# Mutating a minibinder against bacterial adenylate kinase

The target is a bacterial adenylate kinase.

Target sequence: MLYLIGGSSRSGKTTTAKRMLAETKIPYFSLDYLMMGIANGVPEMDINPTDGDFKNGQRLWKIINPLMTAMVENKIDYIIEGVQLIPSHVSQFEQYYLGNVKTCFIGIAEINIENNIDKMKFHSSMTENDGLRNLDHFQIKSELERIKTDSIRIKEECQKYNLQYFESSLNFNETIETIIAYLT

Starting binder: MDEAIKKLLEQMAHMIPQAQEILAGIIARALKNAKASKKVKEEYEKNKGKYSKKTVEKFEKVLNS

The two are predicted to dock like this:
Amino acid sequence: MLYLIGGSSRSGKTTTAKRMLAETKIPYFSLDYLMMGIANGVPEMDINPTDGDFKNGQRLWKIINPLMTAMVENKIDYIIEGVQLIPSHVSQFEQYYLGNVKTCFIGIAEINIENNIDKMKFHSSMTENDGLRNLDHFQIKSELERIKTDSIRIKEECQKYNLQYFESSLNFNETIETIIAYLT
Amino acid sequence: MDEAIKKLLEQMAHMIPQAQEILAGIIARALKNAKASKKVKEEYEKNKGKYSKKTVEKFEKVLNS
């Protein structure tokens, strides 16, 4: 079974993947490190991390698709997580490999930004390679606005393509448990 | 930069040979171009034994170009 965990930044994708690894021993691959490795090490591919998750997901699909194909066709239990998973691409892939792929998207479309700035700042200080580290209050607010906008788009596209969406902004830990039960 | 490449090298160690081989050319170029620190080169050597022979050949071809 190939497990795909898409969604916005800071929504719980990596938390879910790490929990699944601990409980099931199924390994996971983070697309964030792939994107950052290409952006910094393979400049001819013209990947810019600041260009937005949907644009970067579209650009990376030519690499992500063959990687996912190799895993599903060899019938390996594997987890792929990242903001770079695009609902339209994933829907098409899931339909082609029906019964061998399990997918969800996680977002914070309902987040109250002002009430969550300090909470998001705390989470960023504990997360490796976090883009919010050393940002001031205004910069974190701006980033949360971007992430909320991305989450709304992801939610709308999941509805369009009949993909499972989970809202993690309200009851984060309960939502992660629900996602794990849904995927496993 | 170096942290992202280190994490990729670690994650590749848990992939099937076919997935490693898809990524090998890209990650090898990233490793060469990044003016890889001693720590990144050590991470490659640490995980090299977990890669397929074909994956290692692709890495060495690029690194030794």

All structures and binding outcomes here are computational predictions, and none has been measured.

## 1. What does L8I do to binding?

Leu8, in the binder's first helix, rests against the target's Phe29, Tyr33 and Leu34. With isoleucine there, predicted binding is about the same, so the starting design remains the current lead. Ile8 keeps Tyr33 and Leu34 but loses Phe29, which suggests that the site tolerates some reshaping of its hydrophobic side chain.

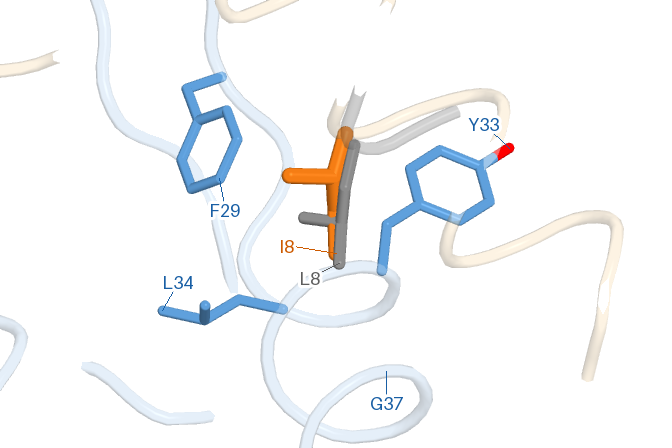
L8I beside the target's Phe29, Tyr33 and Leu34, with the old side chain in gray, the new one in orange and target residues in blue. The close-ups each come from a single predicted structure, whose polar contacts are dashed; some don't hold up in repeat predictions, and the text doesn't count them.

## 2. How does M1F fare at the N-terminus?

The binder's Met1 lies against the target's Asn40. Swapping it for phenylalanine is expected to make little difference and is not carried forward. The ring reaches the target's Gly41 as well as Asn40, but extra contact at a potentially mobile chain end may be worth little.

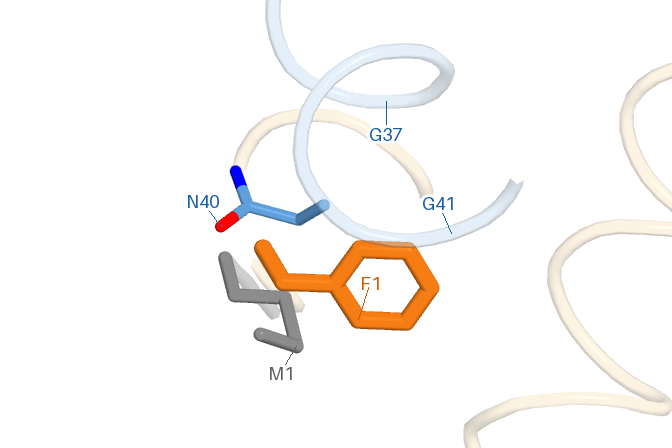
M1F with the target's Gly37, Asn40 and Gly41.

## 3. What happens when R29E reverses a charge?

Arg29, in the binder's second helix, touches the target's Val42. The variant is predicted to bind about as well as the current lead, which stays. Glu29 retains the Val42 contact and brings its negative charge close to the target's Glu44. Any repulsion appears mild, perhaps because water screens it.

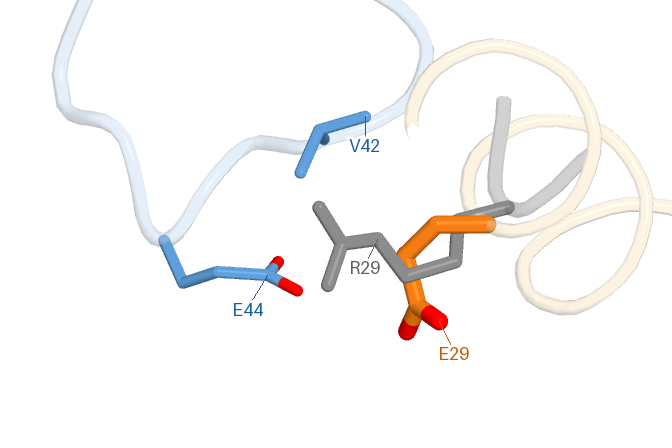
R29E with the target's Val42 and Glu44.

## 4. What about Q18E?

Gln18, also in the binder's second helix, only grazes the target's Ala70 and Asn74. Glutamate is expected to help, and this variant becomes the current lead. Glu18 skims the same residues just as lightly, so the contacts do not explain the gain.

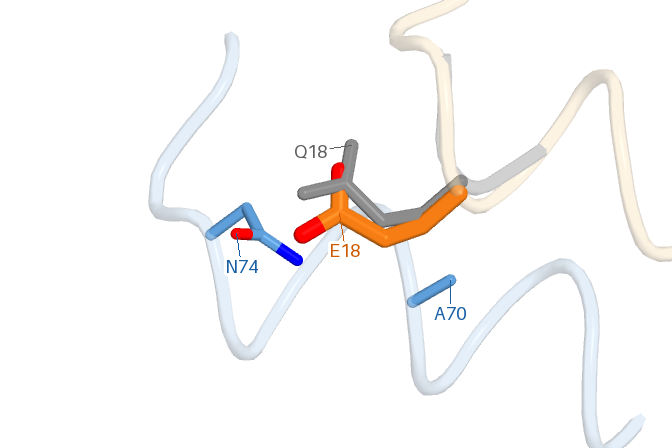
Q18E with the target's Ala70 and Asn74.

## 5. How does the second helix respond to A30E?

The binder's Ala30 sits against the target's Gly41. This variant is predicted to bind far worse and is dropped. No reliable bound arrangement emerges, so there are no new contacts to inspect. Alanine against glycine implies a close approach to the target's backbone, probably leaving no room for a long, charged side chain.

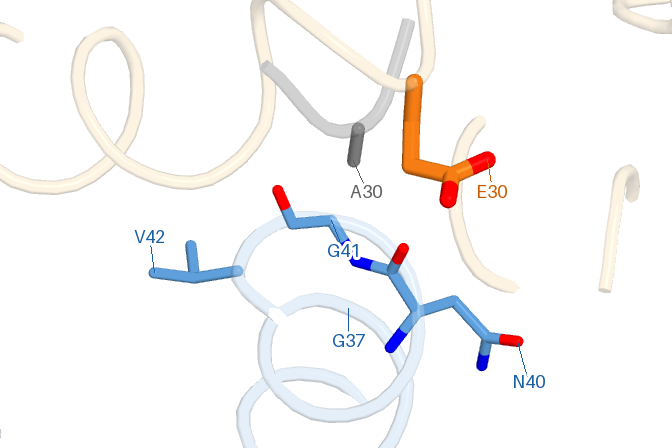
A30E with the target's Gly37, Asn40, Gly41 and Val42.

## 6. What does E18L change?

The current lead's Glu18 brushes the target's Ala70 and Asn74. Replacing it with leucine is expected to hurt, so glutamate stays. Leu18 settles against Ala70, yet that closer contact does not pay off. The position may be exposed enough to prefer a polar side chain, with glutamate the best of those tried.

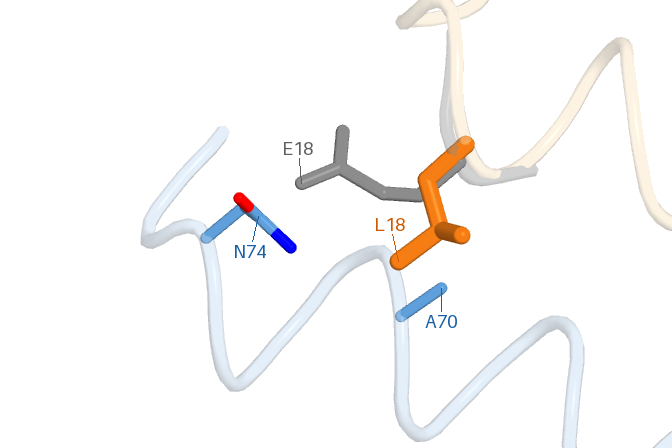
E18L with the target's Ala70 and Asn74.

## 7. What is the effect of I16P?

Ile16, in the loop after the binder's first helix, contacts the target's Asn74 and Ile76. The proline variant is predicted to bind far better and takes over as the current lead, with Glu18 retained.

Pro16 keeps those contacts and adds the target's Met71. Elsewhere, the binder's Gln11 gains a backbone hydrogen bond to the target's Tyr78, and Glu18 now hydrogen-bonds to Asn74. Proline's ring restricts the backbone, so it may hold the loop in a shape that seats its neighbors well while offering a compact nonpolar surface of its own.

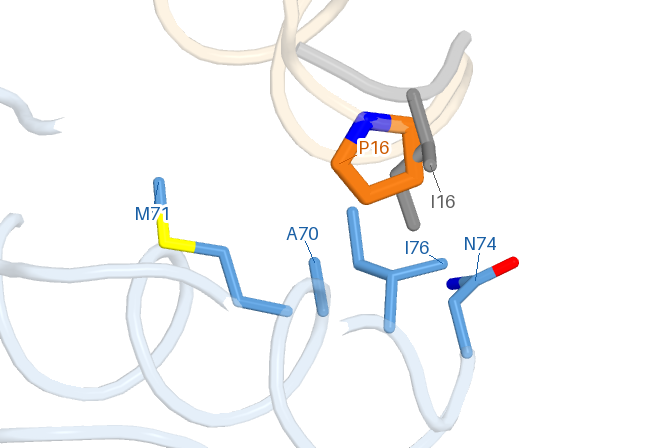
I16P with the target's Ala70, Met71, Asn74 and Ile76.

## 8. How does R29K compare?

In the current lead, the binder's Arg29 touches the target's Val42 and Glu44, forming a salt bridge with the latter. Lysine leaves predicted binding essentially unchanged and is not adopted. Lys29 keeps Val42 but loses the bridge, while the binder's Asn33 picks up a hydrogen bond to Glu44. Given the earlier glutamate result, the Val42 contact common to all these side chains may matter more than charge.

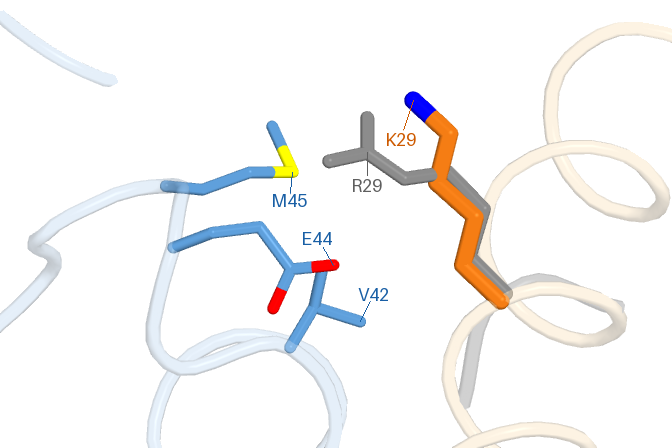
R29K with the target's Val42, Glu44 and Met45.

## 9. What does Q11V do in the first helix?

The binder's Gln11 lies against the target's Phe29, hydrogen-bonds to the backbone of Ser30 and has the backbone hydrogen bond to Tyr78. Valine is expected to neither help nor hurt, so the current lead stands.

Val11 preserves the Phe29 and Tyr78 interactions but gives up the Ser30 bond. The binder's Leu23 loses touch with Phe29, while its Pro16 reaches Ala70 and its Asn33 bonds to Glu44. These shifts may cancel out, or the Ser30 bond may simply contribute little.

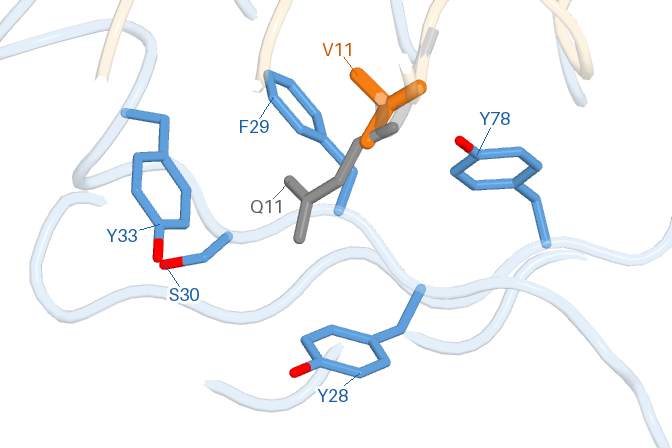
Q11V with the target's Phe29, Ser30 and Tyr78.

## 10. How does A4L play out?

Ala4, early in the binder's first helix, meets the target's Met36. With leucine in its place, the binder is predicted to bind worse, and alanine is kept. Leu4 touches the target's Tyr33 and Gly37 as well as Met36, but broader contact need not mean a better fit. The bulkier side chain may crowd a spot where the helices approach closely.

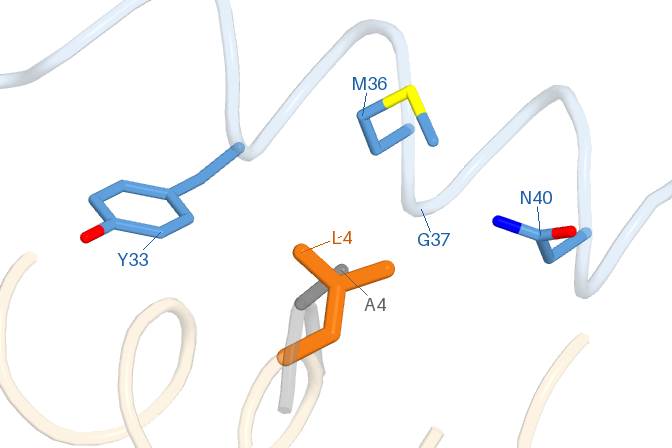
A4L with the target's Tyr33, Met36 and Gly37.

## 11. What follows from A19Q?

Ala19, in the binder's second helix, is tucked against the target's Met71. Glutamine is expected to hurt badly, and the variant is set aside. The prediction gives no trustworthy placement for this binder. A plausible reason is that a longer side chain with a polar amide cannot fit a snug, hydrophobic space.

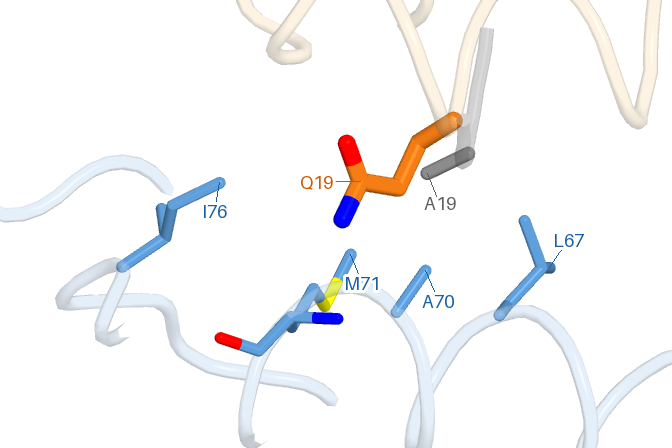
A19Q with the target's Leu67, Ala70, Met71 and Ile76.

## 12. Where does M1T leave binding?

The current lead's Met1 touches the target's Asn40 and Gly41. Predicted binding holds steady with threonine, and methionine stays. Thr1 contacts only Asn40, while the binder's Asn33 gains a hydrogen bond to the target's Glu44. Since both an aromatic ring and a small polar group are tolerated, this position probably contributes little.

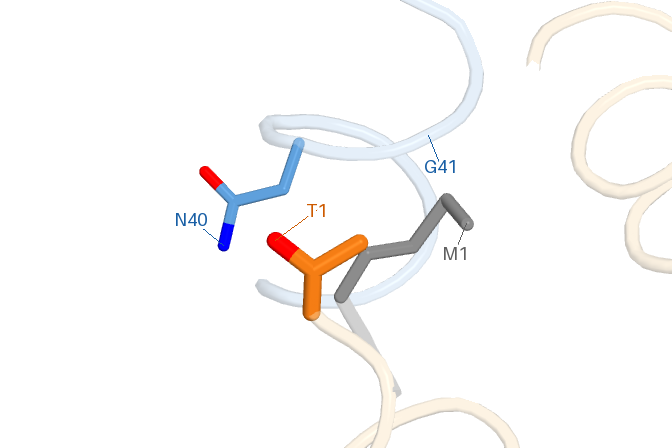
M1T with the target's Asn40 and Gly41.

## 13. What does H14P do in the loop?

His14, in the binder's connecting loop, leans on the target's Pro27. This variant is predicted to bind better and becomes the current lead, retaining Pro16 and Glu18. Pro14 keeps the Pro27 contact and adds the target's Tyr78. Proline rings often sit favorably against aromatic ones, and further stiffening of the loop may contribute too.

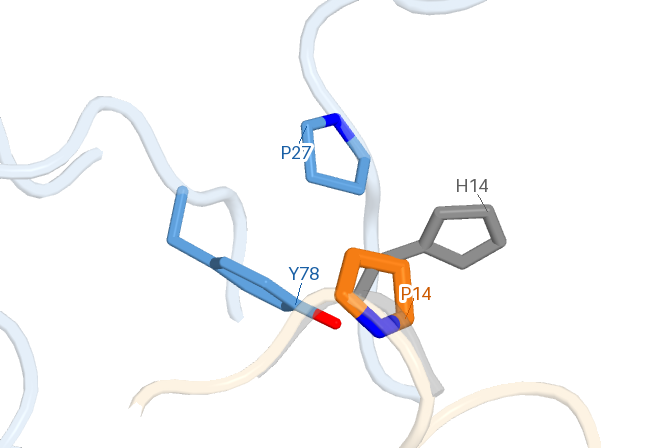
H14P with the target's Pro27 and Tyr78.

## 14. How does P16E affect the complex?

The binder's Pro16 nestles against the target's Met71, Asn74 and Ile76. Glutamate here is predicted to bind far worse, so proline remains. Glu16 touches only Asn74, losing the hydrophobic partners. Together with the isoleucine comparison, this suggests that the site favors a nonpolar residue, especially one that also constrains the loop.

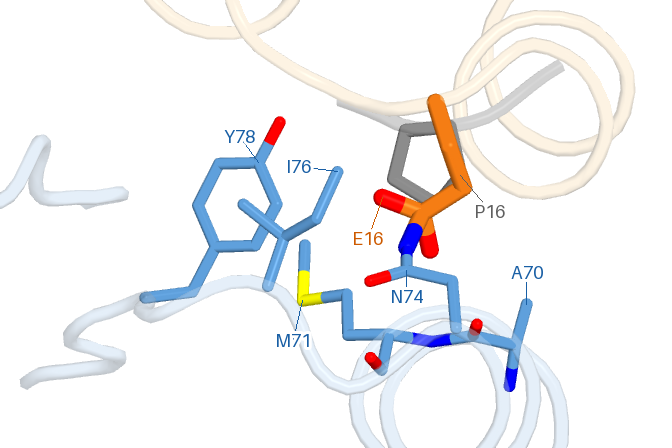
P16E with the target's Met71, Asn74 and Ile76.

## 15. What is the outcome of L8D?

The binder's Leu8 still rests against the target's Phe29, Tyr33 and Leu34. Aspartate is expected to hurt severely and is not kept.

Asp8 stays against Tyr33 and hydrogen-bonds to the backbone of Leu34, but loses the nonpolar contacts with Leu34 and Phe29. The binder's Ala4 now meets Tyr33 and its Leu23 meets Leu34, while its Arg29 leaves the target's Met45. Isoleucine also lost Phe29 without a predicted penalty, so the likelier problem is burying a charge in a hydrophobic patch.

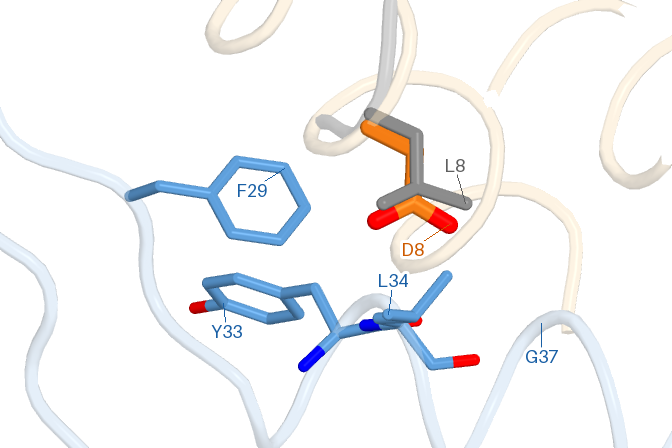
L8D with the target's Phe29, Tyr33 and Leu34.

## The best design and what this target wants

The best design carries H14P/I16P/Q18E. It is predicted to bind far better than the starting binder, and its interface is modelled with confidence.

Final binder: MDEAIKKLLEQMAPMPPEAQEILAGIIARALKNAKASKKVKEEYEKNKGKYSKKTVEKFEKVLNS

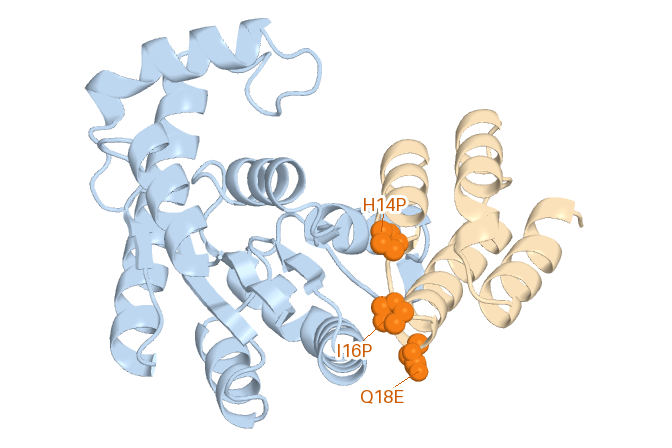
The final complex, with the target in pale blue, the binder in pale orange and side chains that differ from the start as orange spheres.

The predictions favor a hydrophobic center. The binder's position 8 needs a nonpolar side chain, such as leucine or isoleucine, against the target's Tyr33 and Leu34. The binder's Met15, Ile22, Leu23 and Ile26 cover a surface that includes the target's Phe29, Ile38, Ile63, Pro66, Leu67 and Met71, although these binder positions were never varied.

In the binder's loop, the predictions favor proline at position 14, against the target's Pro27 and Tyr78, and above all at position 16, against Met71, Asn74 and Ile76. Glutamate is preferred at binder position 18, where it ends up hydrogen-bonded to Asn74. Binder positions 1, 11 and 29 tolerate the substitutions tried.

The changes to avoid are a negative charge at binder positions 8 or 16, leucine at 18, and larger replacements for the alanines at 4, 19 and 30. Only one replacement was tried for each alanine, but all are predicted to weaken binding, which argues for keeping those side chains small.